Nanobody substitutions against a Siphonobacter protein

The target is a 4'-phosphopantetheinyl transferase domain-containing protein from Siphonobacter.

Target sequence: MKELPRVWPLLNRAELRPKGEDFLLKIRNLSGSFPKTSNLKCPTAFDESIFLSKFKQNRMPLVWMRPFDGQGQVALWEITEELEELQHLFRGSPADIATFQEINHPQKQREFLASRILIQTLVESVGETYHGIRKDIYDKPFLHNTNSHFSLSHSLRFAAVIWHPVERVGIDIEPISEKLAVVSHKYLSETEQEHAQKNLRKLGIYWTGKEALYKLYGEKKLSFKGNILIEPFSEESLHITGWIRTETESKSYQLEVIAVEDCILTVVAE

Starting nanobody, numbered sequentially along the chain: EVQLVESGGGLVQAGGSLRLSCVASGIKYGLNSMAWYRQPPGNERDWVATIFGPIIRYADSVKGRFTVSRDNAKNTLYLQMNSLEPEDTATYYCWDNSNEIWGQGTLVTVSS

Predicted starting complex, target first:
């Protein structure tokens, strides 16, 4: 794997380590021709994420949608709306409404509504009609009345969705956290643990990569430690190689790794 | 290919109103993820508003004065600007998030 310049230097460069307001202006997704750098912001910005929340008066919340794998699409939504706002925006299917009514925790209600609004928005943006979601015998979600594929992930701060008209897909977004190091022996092989060396960014990439592959596969429970393997990479890698290996098959996949503030977003298509 | 063309800019007195249009050509699936930005003279481009599906978000400096809307039948994004202030003077750009394309911009000048 070829090492790339560190994505994280955007937050550690002299022009990106200003006092107060200058820093906020540099990370607002506003630049002359392209807001490209804002989509690749370093998740090492734990302190910067807290800093941004204090100074977010002029900060555009992260929201984007872009092409993926030819005909596919990936969307990200930073959830800044309160539950009441999300309820007013929500137009979900009858099944979505029924599922929502079973959710009691307000934060989980918020995440659910945001995810369903995001899925419906993406589906409509590609010219299809949203008919809701159902699950198969493995609990894998499917869009109703279509042969297209999707995958969804969300956290407290973000909802993310990937769609493709023909290829199976997977997506995962997770904050970089010490929790991943505490349990790394449960999801990493010995070789992967040696490569990661408790580096939190590498652990985030491993976890989100394995989750994305797990979601892509979908047919039966895979062992993250034994069946889903990721080749060594640097913490600045934008593309990594993963494998799904079972008794009957062995297949490699190219995954894209996207830094989203203090989170790692990983996407894959067959 | 996708192209964005803004129009409706001009000279207006403080307290006045303008409506900007951004006509998109080559759009396949409607205007689902779009934004307005502005660049004041001598300054960096600032975010103004975003429309993403049913979600509309505004910068604090324009809330209550500016309204974004769209007409997918005409592939047009609008920015209605009311109660204009001299600080609103800028070149206004539309941005298509899905195709990562800017328009050419339209100049708004607010005189005191």
């Amino acid at each position: 794997m070829k090492e790339l310049p560190r994505v994280w230097p955007l937050l550690n460069r002299a022009e990106l380590r200003p006092k107060g307001e200058d820093f906020l202006l540099k990370i607002r997704n506003l630049s002359g021709s392209f807001p490209k750098t804002s989509n690749l912001k370093c998740p090492t910005a734990f302190d910067e994420s807290i800093f941004l929340s204090k100074f977010k008066q002029n900060r555009m919340p992260l929201v984007w949608m872009r092409p993926f794998d030819g005909q596919g699409q990936v969307a990200l939504w930073e959830i800044t709306e309160e539950l009441e706002e999300l309820q007013h925006l929500f137009r979900g299917s009858p099944a979505d409404i029924a599922t929502f009514q079973e959710i009691n925790h307000p934060q989980k209600q918020r995440e659910f509504l945001a995810s369903r609004i995001l899925i419906q928005t993406l589906v409509e943006s590609v010219g299809e009609t949203y008919h809701g979601i159902r699950k198969d015998i493995y609990d894998k979600p499917f869009l109703h009345n279509t042969n297209s594929h999707f995958s969804l992930s969300h956290s407290l701060r973000f909802a993310a969705v990937i769609w493709h008209p023909v290829e199976r897909v997977g997506i995962d977004i997770e904050p970089i956290s010490e929790k991943l190091a505490v349990v790394s022996h449960k999801y990493l092989s010995e070789t992967e643990q040696e490569h990661a060396q408790k580096n939190l960014r590498k652990l985030g990439i491993y976890w989100t990569g394995k989750e994305a592959l797990y979601k892509l596969y979908g047919e039966k429970k895979l062992s993250f430690k034994g069946n889903i393997l990721i080749e060594p990479f640097s913490e600045e890698s934008l593309h990594i190689t993963g494998w799904i290996r079972t008794e009957t098959e062995s297949k490699s996949y190219q995954l894209e790794v996207i830094a989203v503030e203090d989170c790692i977003l990983t996407v894959v298509a067959e | 290919e996708v192209q964005l063309v803004e129009s409706g800019g001009g000279l207006v007195q403080a307290g006045g109103s303008l409506r900007l249009s951004c006509v998109a050509s080559g759009i396949k699936y409607g205007l689902n993820s779009m934004a307005w930005y502005r660049q004041p003279p001598g300054n960096e481009r600032d975010w103004v508003a975003t429309i993403f599906g049913p979600i509309i978000r505004y910068a604090d400096s324009v809330k209550g004065r500016f309204t974004v809307s769209r007409d997918n039948a005409k592939n047009t994004l609008y920015l209605q600007m009311n109660s204009l202030e001299p600080e609103d003077t800028a070149t206004y750009y539309c941005w298509d998030n899905s195709n990562e394309i800017w328009g050419q911009g339209t100049l708004v000048t607010v005189s005191s």

Every structure, gain, loss and unchanged result here is estimated by computation, not measured.

1. What happens when F52W and S98I enlarge two binder side chains? Phe52, in CDR2, lies against target Val63, Met65, Leu118 and Thr121, while Ser98, in CDR3, only grazes target Met65, Arg66 and Pro67. The variant ranks far worse than its parent, the starting design. No reliable pose emerges, so crowding at either position is only a guess.

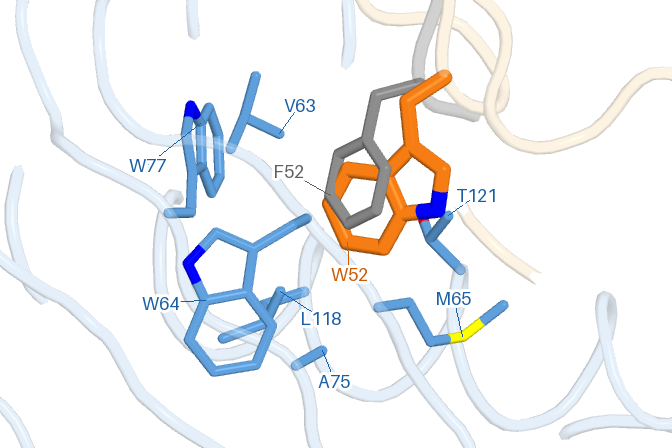
F52W near target Val63, Met65, Leu118 and Thr121, with the old side chain gray, the new one orange and target residues blue. Here and below, any dashes link polar atoms that lie close in one sampled model; only those that persist from model to model count as bonds in the text.

2. What does S33V do in CDR1, where the binder's Ser33 just brushes target Met65? It is predicted to stabilize the complex, and this variant becomes the parent. Val33 rests against target Val63 and Trp64, whose nonpolar strand surface probably suits valine better than a hydroxyl. The pose shifts, bringing binder Trp47 to target Asn58 and taking binder Tyr29 off target Ser125, Val126 and Gly127.

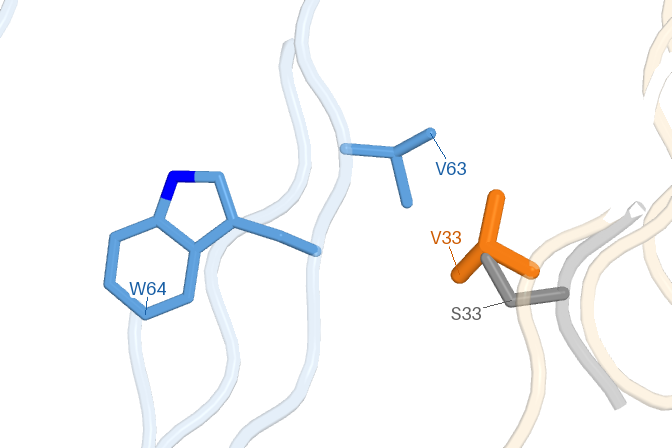
S33V beside target Val63 and Trp64, with the old binder overlaid on the new pose.

3. How does isoleucine fare in L31I and P54I? Binder Leu31 touches target Ser125, and binder Pro54 touches Thr121 on the same target helix. The predicted effect is negative. Ile31 keeps Ser125, but Ile54 moves to target Ile117, and binder Arg57 leaves target Trp77. Removing proline's ring may loosen CDR2, though either substitution could be responsible.

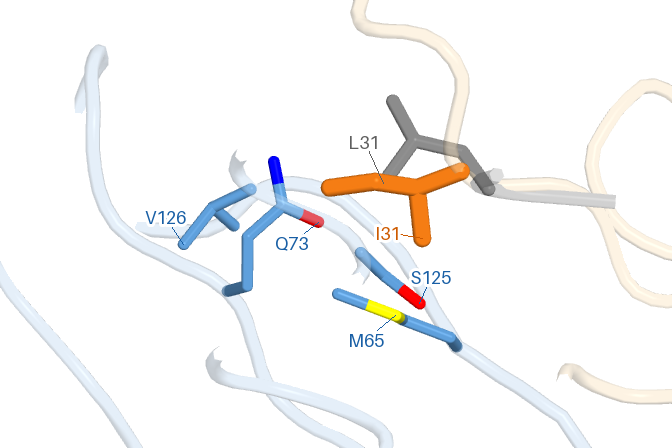
L31I near target Met65, Gln73, Ser125 and Val126.

4. What follows when F52L and R57G trim CDR2? Binder Phe52 sits between the target's strand and helix. Binder Arg57 leans on target Pro61 and Trp77, hydrogen-bonds to the Glu78 backbone and forms a salt bridge with Glu81. The variant is predicted to bind much worse. Leu52 no longer reaches target Leu118, Gly57 makes no lasting contact, and binder Val33 loses target Val63. Lost packing and lost polar bonds probably both contribute.

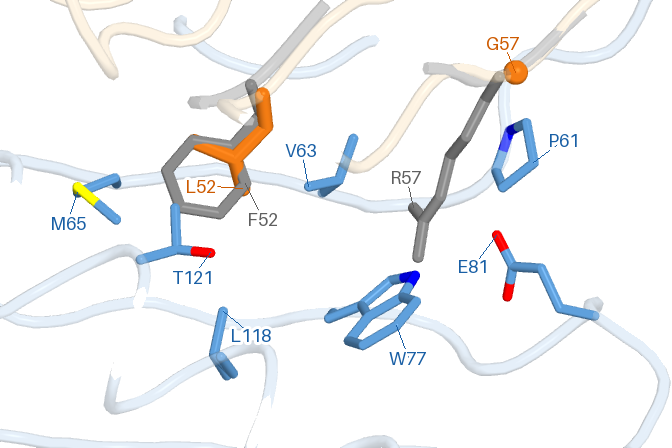
F52L and R57G among target Pro61, Val63, Met65, Trp77, Glu81 and Leu118.

5. What do the rings introduced by V33P and R57Y do? In the parent, Val33 meets target Val63 and Trp64, and Arg57 holds its salt bridge to target Glu81. The pair ranks better and is carried forward. Pro33 lies against target Trp64 and Met65. Tyr57 covers target Pro61, Val63 and Glu81 and hydrogen-bonds to Trp77 and Glu81. In the shifted pose, binder Asn97 gains a backbone hydrogen bond to target Arg66, although binder Phe52 leaves Leu118. Tyrosine may suit this partly polar patch and proline may stiffen CDR1, but the credit cannot be divided.

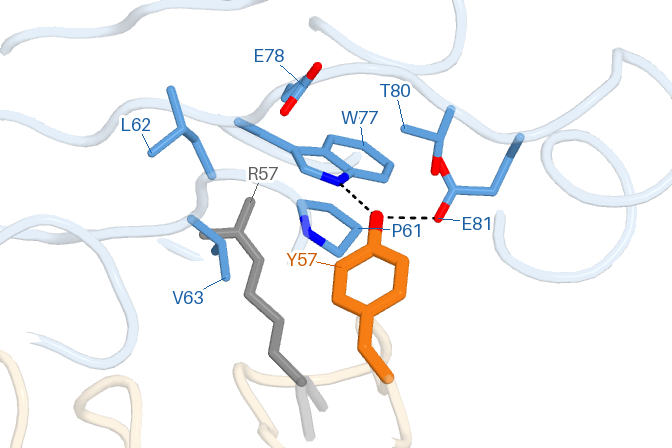
R57Y beside target Pro61, Val63, Trp77 and Glu81.

6. How does the binder respond to the leucines of F52L and I55L? Its Phe52 now contacts target Val63, Met65 and Thr121, and its Ile55 spans target Trp77 and Ile117. The substitutions are predicted to destabilize the complex greatly. Leu52 retains only Thr121, Leu55 only Trp77, and binder Asn97 loses its contact with target Trp64 and its backbone bond to Arg66. Hydrophobicity alone seems insufficient, and shape probably matters too.

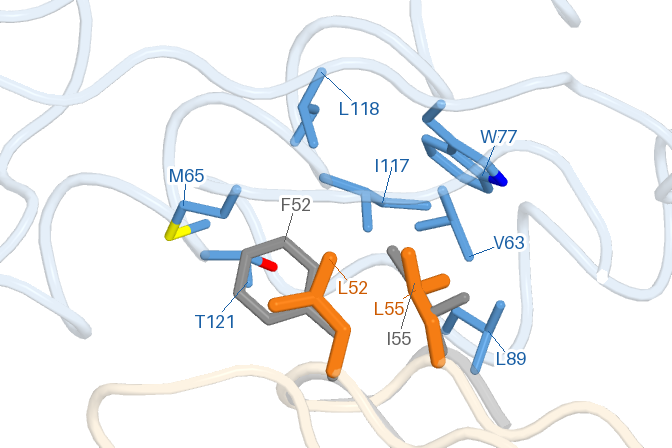
F52L and I55L near target Val63, Met65, Trp77, Ile117 and Thr121.

7. What does P54L do alone, replacing the binder proline that rests on target Thr121? The variant ranks worse. Leu54 meets target Arg91 instead, and binder Pro33 loses target Trp64, although binder Phe52 regains Leu118. As with isoleucine here, a larger, more flexible residue leaves Thr121, suggesting that compact proline seats the loop better.

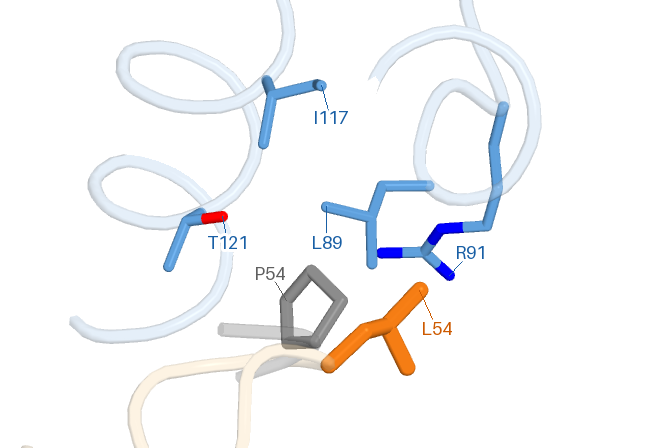
P54L near target Leu89, Arg91, Ile117 and Thr121.

8. What happens when Y57G removes the binder side chain that covers target Pro61 and hydrogen-bonds to Trp77 and Glu81? The variant is predicted to bind worse. Gly57 merely skims target Leu62. The binder shifts and finds some new contacts, but its Glu100 loses a salt bridge to target Arg66. Tyr57 therefore seems to help position the whole interface.

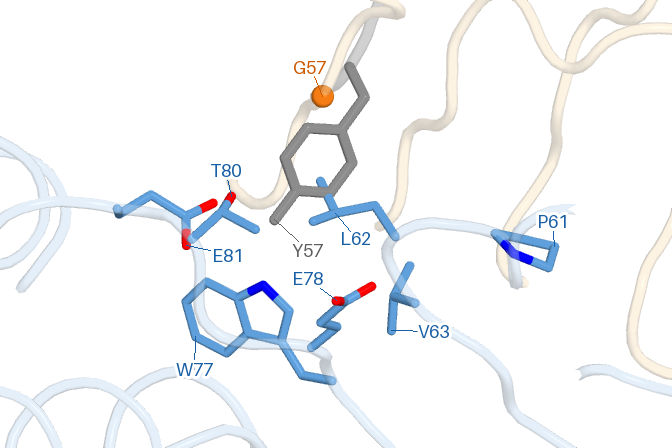
Y57G beside target Pro61, Leu62, Trp77 and Glu81.

9. What comes of pairing F52L with Y57R, which restores the original arginine? Binder Phe52 touches target Val63, Met65 and Thr121, and binder Tyr57 bonds to target Trp77 and Glu81. The predicted effect is strongly negative. Leu52 loses Met65, and Arg57 only grazes target Leu62, Glu78 and Thr80 without recovering its salt bridge. Every variant containing F52L has fallen far, which casts suspicion on it, though it never appears alone.

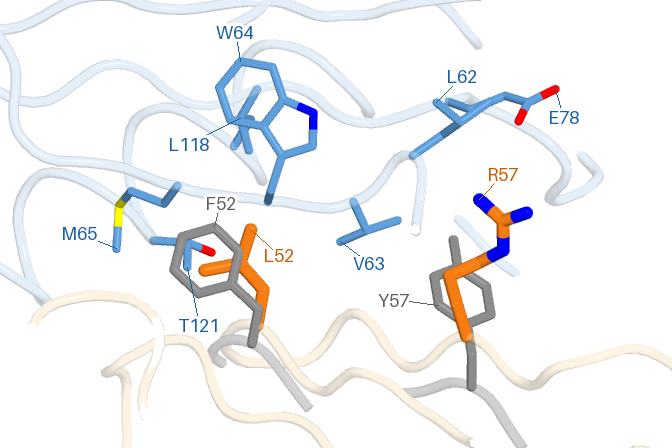
Y57R and F52L near target Leu62, Val63, Met65, Glu78 and Thr121.

10. How does N97G affect CDR3? Binder Asn97 lies against target Trp64 and hydrogen-bonds to the Met65 backbone and to Arg66. This substitution is predicted to destabilize the complex severely. Gly97 holds no consistent contact, and binder Glu100 loses its salt bridge to target Arg66. A polar side chain here probably secures CDR3 to the strand, while glycine may also make the loop too mobile.

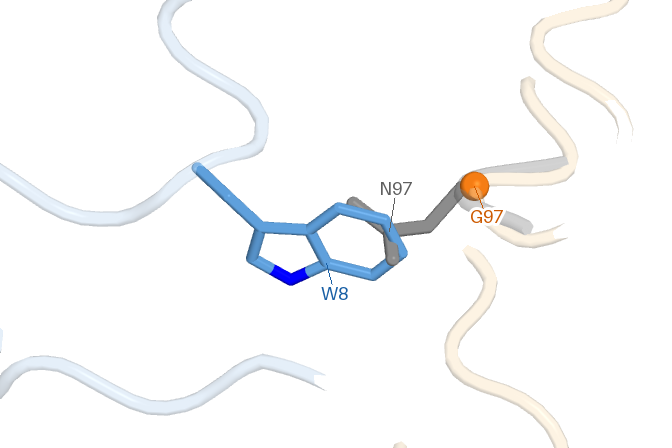
N97G with target Trp8, the old binder overlaid on the new pose.

11. What about F52V with P54L? Both binder residues touch target Thr121, and Phe52 also reaches target Val63 and Met65. The variant ranks far below the parent. It has no dependable pose to inspect. P54L alone costs less, so the short valine probably adds to the damage by leaving the phenyl ring's space unfilled.

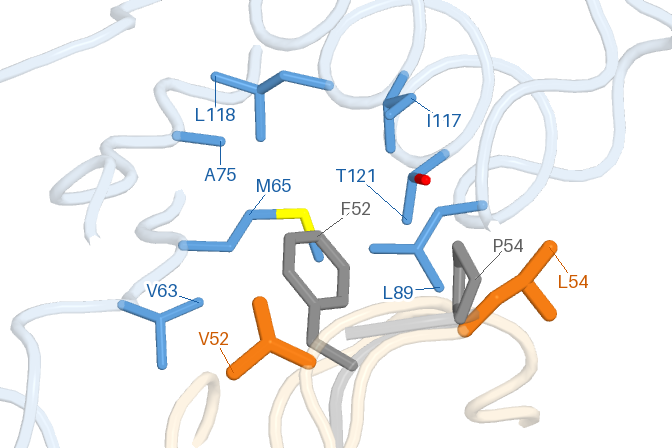
F52V and P54L overlaid on the parent's pose, near target Val63, Met65, Ile117 and Thr121.

12. What does L31S do, putting a small polar residue where binder Leu31 meets target Ser125? It is predicted to bind worse. Ser31 still touches Ser125, and binder Thr50 and Phe52 even gain target Met60 and Leu118, respectively. The contacts do not explain this result.

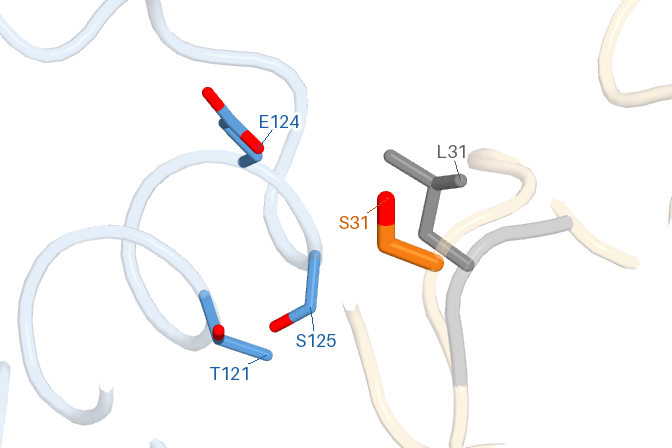
L31S near target Thr121, Glu124 and Ser125, with the old binder overlaid on the new pose.

13. What difference does one hydroxyl make in F52Y, on the binder ring that lies against target Val63, Met65 and Thr121? The predicted effect is sharply negative, and the pose becomes uncertain. This variant isolates position 52 and shows that an aromatic ring is not enough. The site may lack room or a hydrogen-bond partner for the hydroxyl.

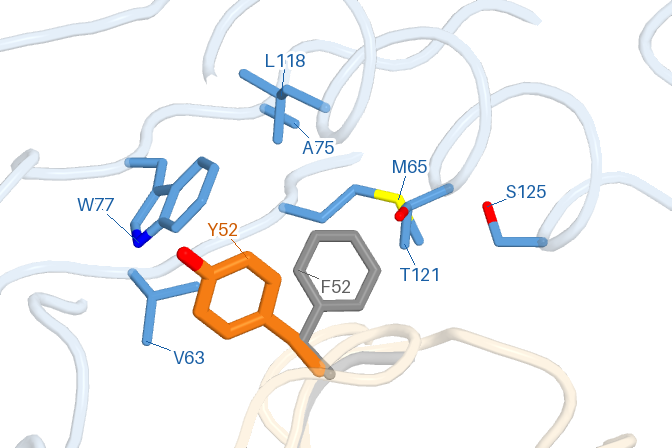
F52Y overlaid on the parent's pose, among target Val63, Met65, Trp77, Leu118 and Thr121.

14. How do Y29H and F52R fare together? Binder Tyr29 contacts target Val126 and Gly127, and binder Phe52 occupies its largely nonpolar site by target Val63 and Met65. The variant ranks much worse. No trustworthy pose is found. Burying arginine's charge is a likely cost, but the histidine's share is unknown.

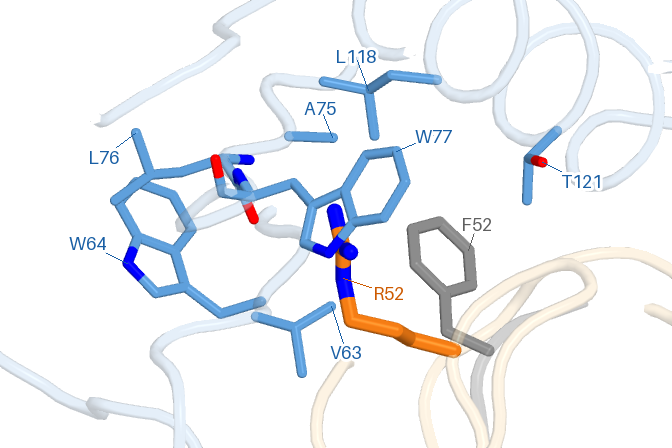
F52R overlaid on the parent's pose, near target Val63, Trp77, Leu118 and Thr121.

15. What results from N32G with N97D? Binder Asn32 rests on target Met65, while binder Asn97 touches target Trp64 and hydrogen-bonds to Met65 and Arg66. The pair is predicted to stabilize the complex and is kept. Asp97 gives up Trp64 and Met65 but retains the backbone bond to Arg66 and adds a salt bridge with it. Gly32 hardly touches Met65, while binder Leu31 gains a backbone-to-backbone hydrogen bond with target Ser125 and binder Pro33 reaches target Val63. Charge pairing and a resettled CDR1 may both help, and neither substitution is tested alone.

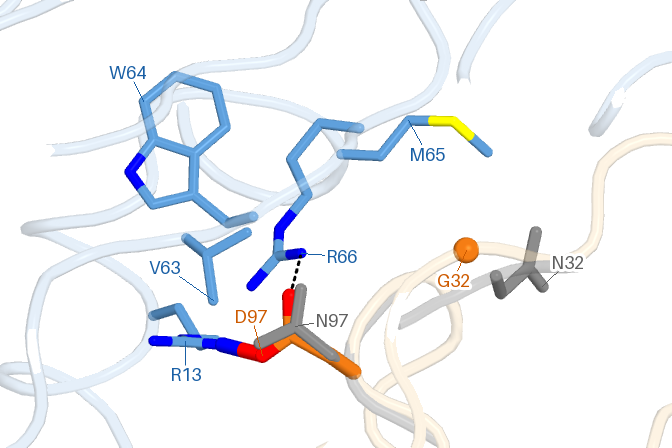
N97D and N32G near target Val63, Trp64, Met65 and Arg66, with the old binder overlaid on the new pose.

Variant 15 is the best design overall. It carries N32G, S33P, R57Y and N97D, has a confidently modelled interface and ranks far better than the start.

Final sequence: EVQLVESGGGLVQAGGSLRLSCVASGIKYGLGPMAWYRQPPGNERDWVATIFGPIIYYADSVKGRFTVSRDNAKNTLYLQMNSLEPEDTATYYCWDDSNEIWGQGTLVTVSS

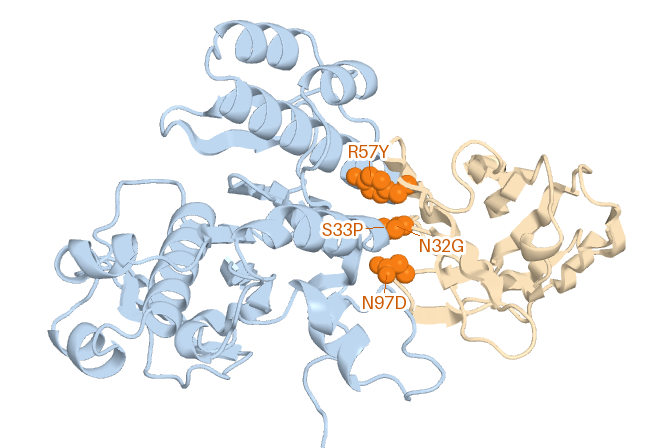
The whole final complex, with the target pale blue, the binder pale orange and side chains that differ from the start as orange spheres.

What does this target want from a binder? The predictions favor closely fitted nonpolar side chains across its strands and neighboring helix. Binder Phe52 belongs against target Val63, Met65 and Thr121, supported by Pro54 on target Thr121 and Ile55 on target Trp77 and Ile117. Binder position 33 favors a compact nonpolar residue, valine or proline, against target Val63 and Trp64.

Around that core, the predictions favor polar anchors. Binder Tyr57 combines ring packing on target Pro61 with hydrogen bonds to Trp77 and Glu81, while binder Asp97 and Glu100 offer negative charge to target Arg66. The evidence for Pro33 and Asp97, like that for Gly32, comes only from paired substitutions.

The changes to avoid in the binder are glycine at 57 or 97, serine at 31, bulkier aliphatic residues at 54 and, above all, replacement of Phe52: every variant that alters it is predicted to bind far worse.